# Side-chain swaps in a minibinder against RNA pyrophosphohydrolase

The binder covered a surface of Pseudomonadota RNA pyrophosphohydrolase made up of a proline- and phenylalanine-rich patch, a stretch of mixed charged and aliphatic residues, and the aromatic C-terminal tail. The 78-residue design met this surface with two helices.

Target sequence: MLDSDGYRPNVGIILTNDDKKVFWAKRLKKPAWQFPQGGIDEGEDIETALMRELNEEIGLTPDDVKIIAHTSEWLYYDVPEPFRRADRSIYRGQKQIWFLLKLVGPESKINLFASSQPEFDAWRWNDYWVPLRDVIDFKHDVYRKALADLAPHLFGEHDKRSKPSQDWLLYGF

Starting binder: SKSKEKILNAFEYRYRVIYREAADTINERLQDAIRNYRKSGDIEEIYKFKRQKQGIVKWFNKSVAKLTDKYIELLEAA

Modelled complex:
Amino acid sequence: MLDSDGYRPNVGIILTNDDKKVFWAKRLKKPAWQFPQGGIDEGEDIETALMRELNEEIGLTPDDVKIIAHTSEWLYYDVPEPFRRADRSIYRGQKQIWFLLKLVGPESKINLFASSQPEFDAWRWNDYWVPLRDVIDFKHDVYRKALADLAPHLFGEHDKRSKPSQDWLLYGF
Amino acid sequence: SKSKEKILNAFEYRYRVIYREAADTINERLQDAIRNYRKSGDIEEIYKFKRQKQGIVKWFNKSVAKLTDKYIELLEAA
């Protein structure tokens, strides 16, 4: 599971709708919202992990989505020691490849309780950059980089929405 | 001014994010400690929670201090 540097390989999911808004989900029984994400199992192909996490967390199948793009480099975040559940493991954090998906199936297929271990209990569509306001500090750089890398693939290189407005930059440093 | 008001709103919002994460994690550690104590009767489970809480509070204080310094800088520049 962990690489030699203590990072767990992981996929992040930016699911979009016809209005180019992003799926944003509330963690089960917590006031915290995030993008769907999940670990890549040992020996598991990255797209297989993506589709497995999509199904487990949101209830969608490959027929319900179209892969638009993904980030090319691992994006790393460290989890501060007090937030690590580990006893004395070498765990440092996550390394992530982020996928931009478009929902092509009906929105009614979204099911947060598809698996026996749901991660989320509410969801909504947000404007693309809004997650930078809400994300925890130690994930902020990863979210900013992933959103910035993927935005031109969603909006087009020259669309103003492909870069965060100055107002959103106030939330990110 | 409108610029300063936007900065204050961002400051308040980011503070709430840090606070919620700290509070949520402390609650999780407490629930773990209670569950484990119920199973074992071992008071060390409660001492473990005490140490974990202290670490989270230390992180919270450092994060808020860093956050406050950043927004002071932004407000002075606006």

All structures and effects on binding were computed predictions, not measurements. Each mutant was compared with the parent, the best design so far, and its swaps were kept only if predicted binding improved. Residues belong to the binder unless marked as the target's.

## Helix 1 and the target's charged stretch

A10->E/Y13->D/R14->H altered three residues that lay against target Y171. Y13 also hydrogen-bonded to target R133 and D134, and R14 to the backbone of target R133 and V135. The modeled complex was destabilized. E10 formed a salt bridge with target R133, but D13 and H14 made little contact and the binder shifted, probably for want of the original side chains' reach.

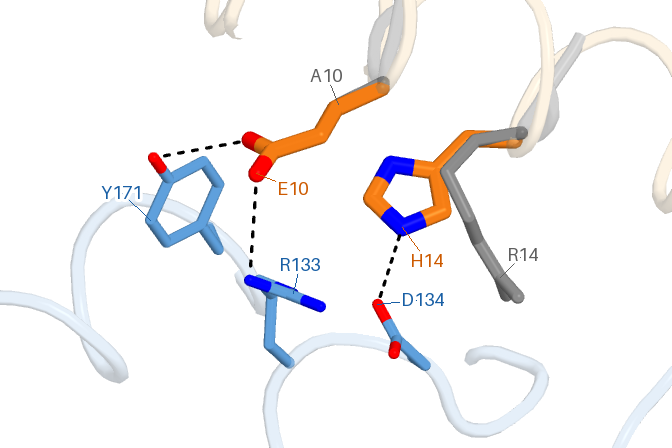
R14->H and A10->E near target R133, D134 and Y171, with the old binder overlaid on the new pose, old side chains gray, new ones orange and target residues blue. The close-ups each come from a single predicted structure, whose polar contacts are dashed; the text follows the consensus of the predictions, so the two can differ.

Y13->W/R14->H/G55->A changed the same hydrogen-bonding pair and G55, a helix 2 residue that grazed target P82. This mutant was predicted to bind less tightly. A55 rested on target P82, but W13 made no hydrogen bonds and H14 kept only the one to target R133. Histidine was probably too short to span both backbone sites.

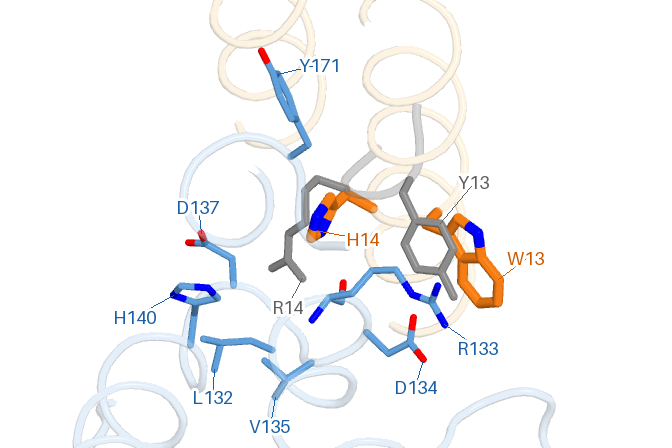
R14->H and Y13->W near target R133, D134, V135 and Y171.

I18->R/T25->A replaced helix 1 residues that brushed target I136 and lay on target F83, respectively. It showed poorer predicted binding. R18 paired with target D137 and A25 still reached target F83, but Y13 and R14 lost their hydrogen bonds to target R133. The new salt bridge may have drawn the helix out of position.

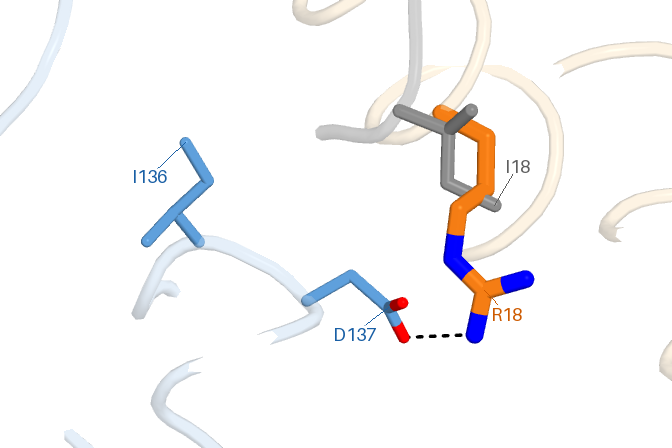
I18->R beside target I136 and D137.

S1->H/Y13->H changed the free N-terminal residue and the tyrosine bonded to target R133 and D134. When it was modeled, the complex was essentially unaffected, and the parent was retained. H1 stayed free, while H13 bonded to both partners and touched target Y171, suggesting that a smaller ring sufficed.

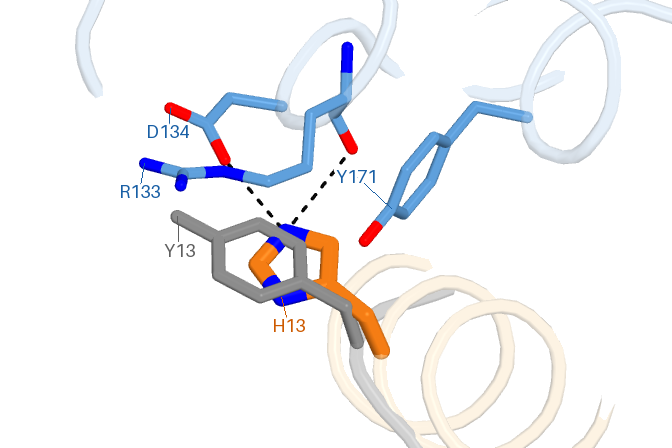
Y13->H beside target R133, D134 and Y171.

## The target's tail and F83 patch

K6->F/Y71->L replaced a helix 1 lysine paired with target D167 and a helix 2 tyrosine bonded to the backbone of target L170. Predicted binding was weaker than the parent's. F6 lay on target Y171 and L71 on target F173, but nonpolar packing apparently did not repay the lost polar links.

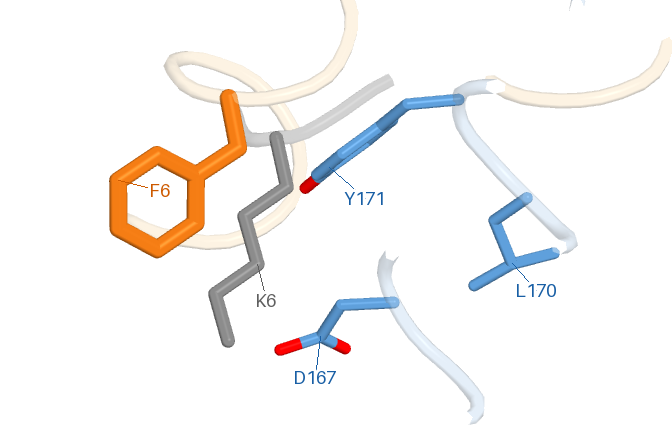
K6->F near target D167, L170 and Y171.

A10->V/R20->K/R29->K spanned helix 1, where A10 sat against target L170 and Y171, R20 grazed target P31, and R29 bonded to the backbone of target P82 and F83. The mutant showed far poorer predicted binding and could not be placed reliably. Crowding by branched valine or loss of arginine's multiple hydrogen-bond donors may have contributed.

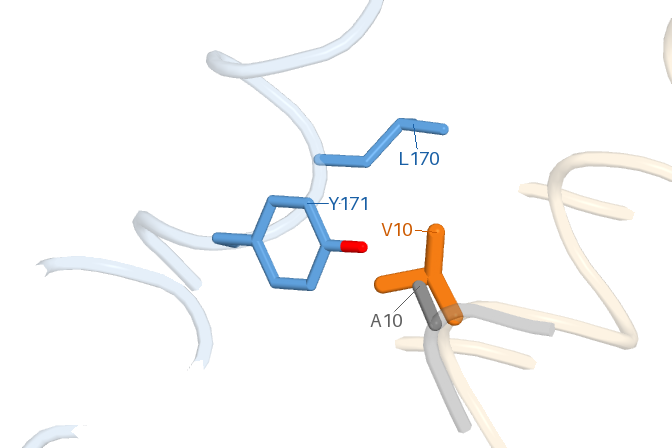
A10->V near target L170 and Y171.

K6->H/W59->A changed the partner of target D167 and the helix 2 tryptophan covering target P80 and F83. The modeled complex was strongly destabilized, with no dependable arrangement. Removing the large indole plausibly uncovered the hydrophobic patch, although the two swaps were not tested separately.

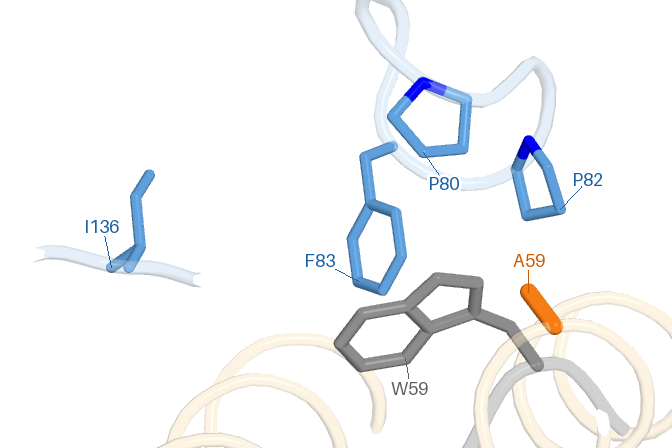
W59->A near target P80, P82, F83 and I136.

E21->S/E28->K/R29->H altered the far end of helix 1. E21 had lain against target F83 and I136, E28 had paired with target K30, and R29 had bonded to the target backbone. The mutant was predicted to bind much less tightly. Its placement was uncertain, but shorter side chains and a lysine facing target K30 were plausible liabilities.

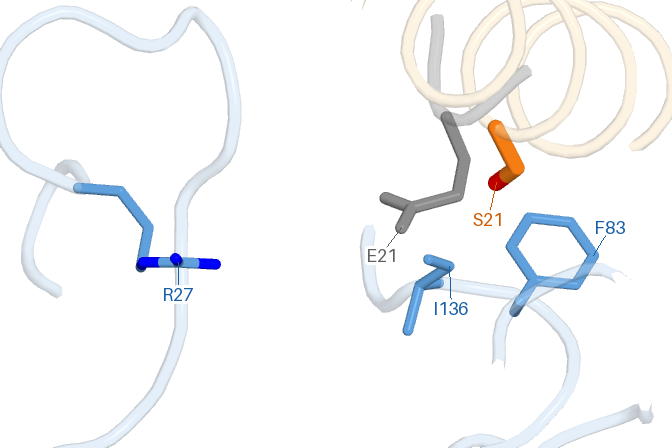
E21->S near target R27, F83 and I136.

## The central face of helix 1

R14->I/V17->E/T25->K replaced the backbone-binding arginine, a valine against target D134 and I136, and the threonine on target F83. Computed binding was far poorer, and no trustworthy structure emerged. Isoleucine's side chain cannot donate hydrogen bonds, and E17 may have been repelled by target D134.

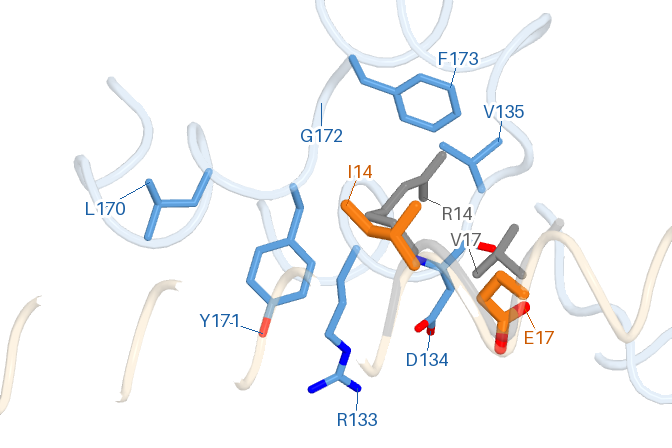
R14->I and V17->E near target R133, D134, V135 and Y171.

A10->M/L74->F enlarged the alanine against target L170 and Y171 and a helix 2 leucine on target F173. In the model, the complex was destabilized. M10 found no lasting partner, F74 took over target L170 and Y171, and I7 left target L170. The added bulk seemed to disturb the fit around the tail.

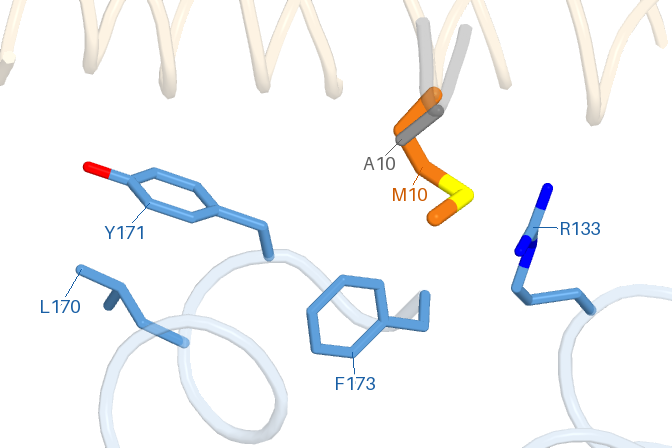
A10->M near target R133, L170, Y171 and F173.

V17->Y/Y71->L changed the valine against target D134 and I136 and the tyrosine bonded to target L170. Predicted binding fell far below the parent's, with no reliable pose. Because the earlier Y71->L mutant had suffered less, an oversized ring at position 17 was a reasonable suspect.

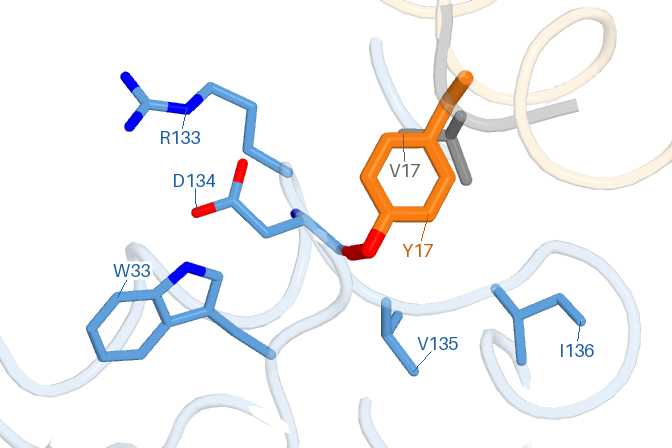
V17->Y near target W33, D134 and I136.

A10->F/I18->N replaced the alanine on the target's tail and the isoleucine skimming target I136. It showed poorer predicted binding. F10 met target R133 and Y171, and N18 bonded to target D137, but I7 lost target L170 and Y13 lost its hydrogen bonds. A larger residue at position 10 may again have displaced its neighbors.

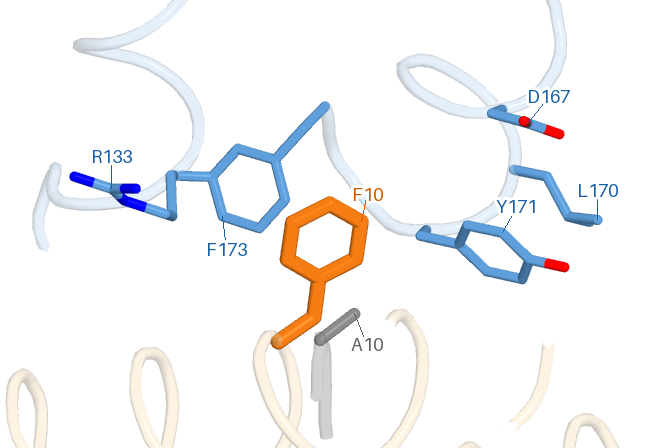
A10->F near target R133, L170 and Y171.

R14->Y/D24->Q changed the arginine bonded to target R133 and V135, along with an aspartate lacking stable contacts. The modeled complex was destabilized, and its geometry was too uncertain to assign contacts. A single hydroxyl probably could not replace arginine's hydrogen bonds.

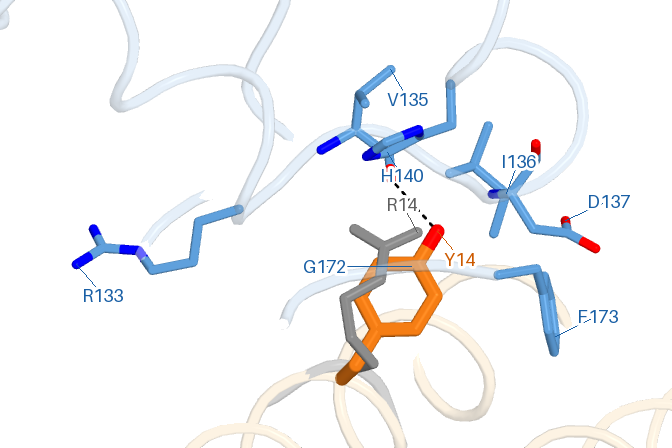
R14->Y near target R133, V135 and D137.

R14->D/R20->L replaced that arginine again, plus the one at the edge of target P31. The mutant was expected to bind much less tightly and had no well-defined pose. A short, acidic side chain was probably a poor partner for backbone carbonyls and nearby target D134 and D137.

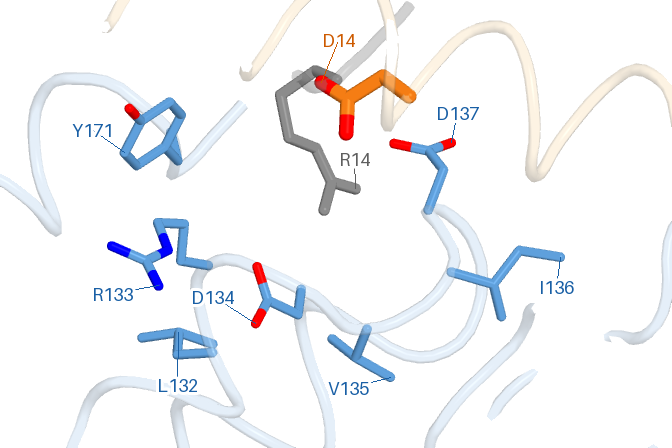
R14->D near target R133, D134, V135 and D137.

I18->A/R20->P/E28->M changed residues lightly touching target I136 and P31, and the glutamate paired with target K30. Predicted binding was far poorer, and the binder's position was unresolved. Proline may have distorted helix 1, compounding the loss of the salt bridge.

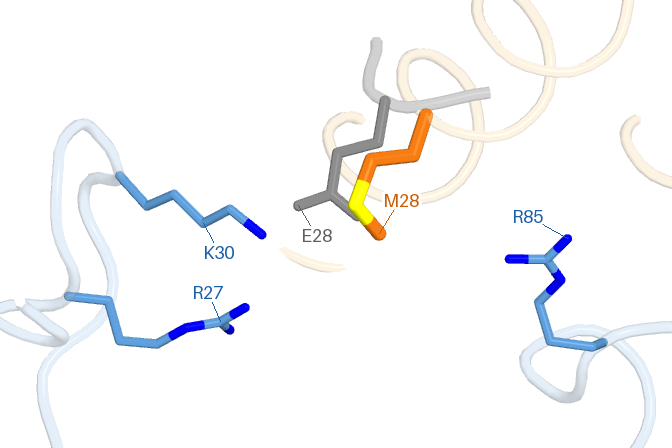
E28->M near target R27, K30 and R85.

## The binder's N-terminus and both helices

K2->F/D24->G/I56->L changed two residues without stable target contacts and a helix 2 isoleucine that grazed target P82. When it was modeled, the complex was stabilized, and this mutant became the parent. F2, in the N-terminal loop, lay on target Q166 and L170, while I7 lost the latter contact. L56 covered target P82 and F83, and G24 stayed free. Added nonpolar packing at either site could explain the gain.

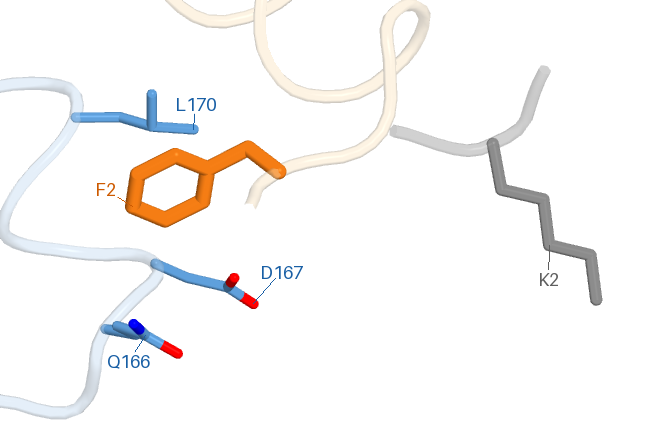
K2->F near target Q166, D167 and L170, with the old binder overlaid on the new pose.

Y13->I/A22->V replaced the tyrosine against target R133, D134 and Y171 and a helix 1 alanine with no steady partner. The mutant was predicted to bind more tightly than the parent and replaced it. I13 rested on target R133 and Y171 without hydrogen bonds, V22 brushed target F83, and K70 gained a bond to the backbone of target G172. Position 13 may have depended more on packing against target Y171, which histidine had also kept but aspartate and tryptophan had lost.

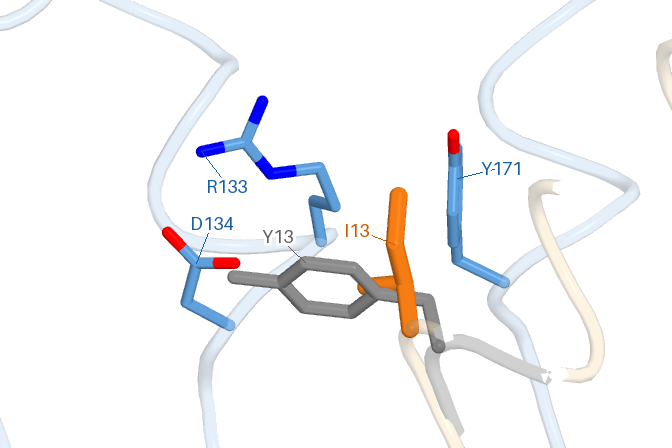
Y13->I beside target R133, D134 and Y171.

## The whole interface

The best design carried K2->F/Y13->I/A22->V/D24->G/I56->L and was predicted to bind far better than the starting binder.

Final binder: SFSKEKILNAFEIRYRVIYREVAGTINERLQDAIRNYRKSGDIEEIYKFKRQKQGLVKWFNKSVAKLTDKYIELLEAA

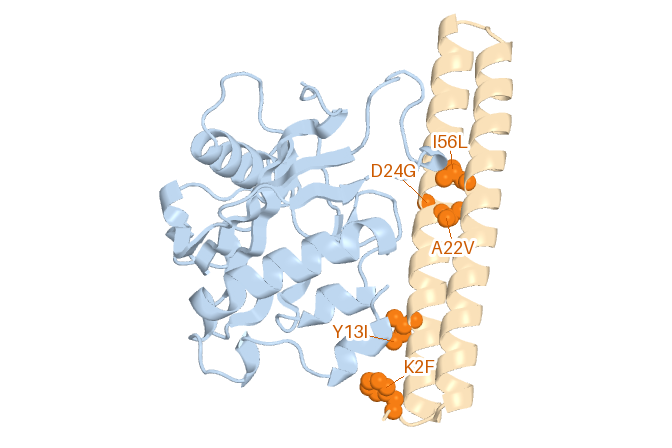
The final complex, with the target pale blue, the binder pale orange and side chains that differ from the start as orange spheres.

Along the target's charged stretch, the predictions favored arginine at position 14 to bind the backbone of target R133 and V135, a compact valine at 17, and a residue at 13, such as isoleucine, that reached target Y171. Over target F83, they favored nonpolar L56 and W59, bordered by E21, T25 and the backbone-binding R29, with acidic E28 facing target K30. At the tail, they favored a small A10, an aromatic F2, K6 paired with target D167, and Y71 bonded to target L170.

The predictions disfavored mutants that enlarged positions 10 or 17, replaced R14 or R29, truncated W59, removed the charge at 28 or put proline in helix 1. Because every mutant combined swaps, these preferences remain inferences, best supported at positions 10 and 14, where varied replacements all accompanied weaker predicted binding.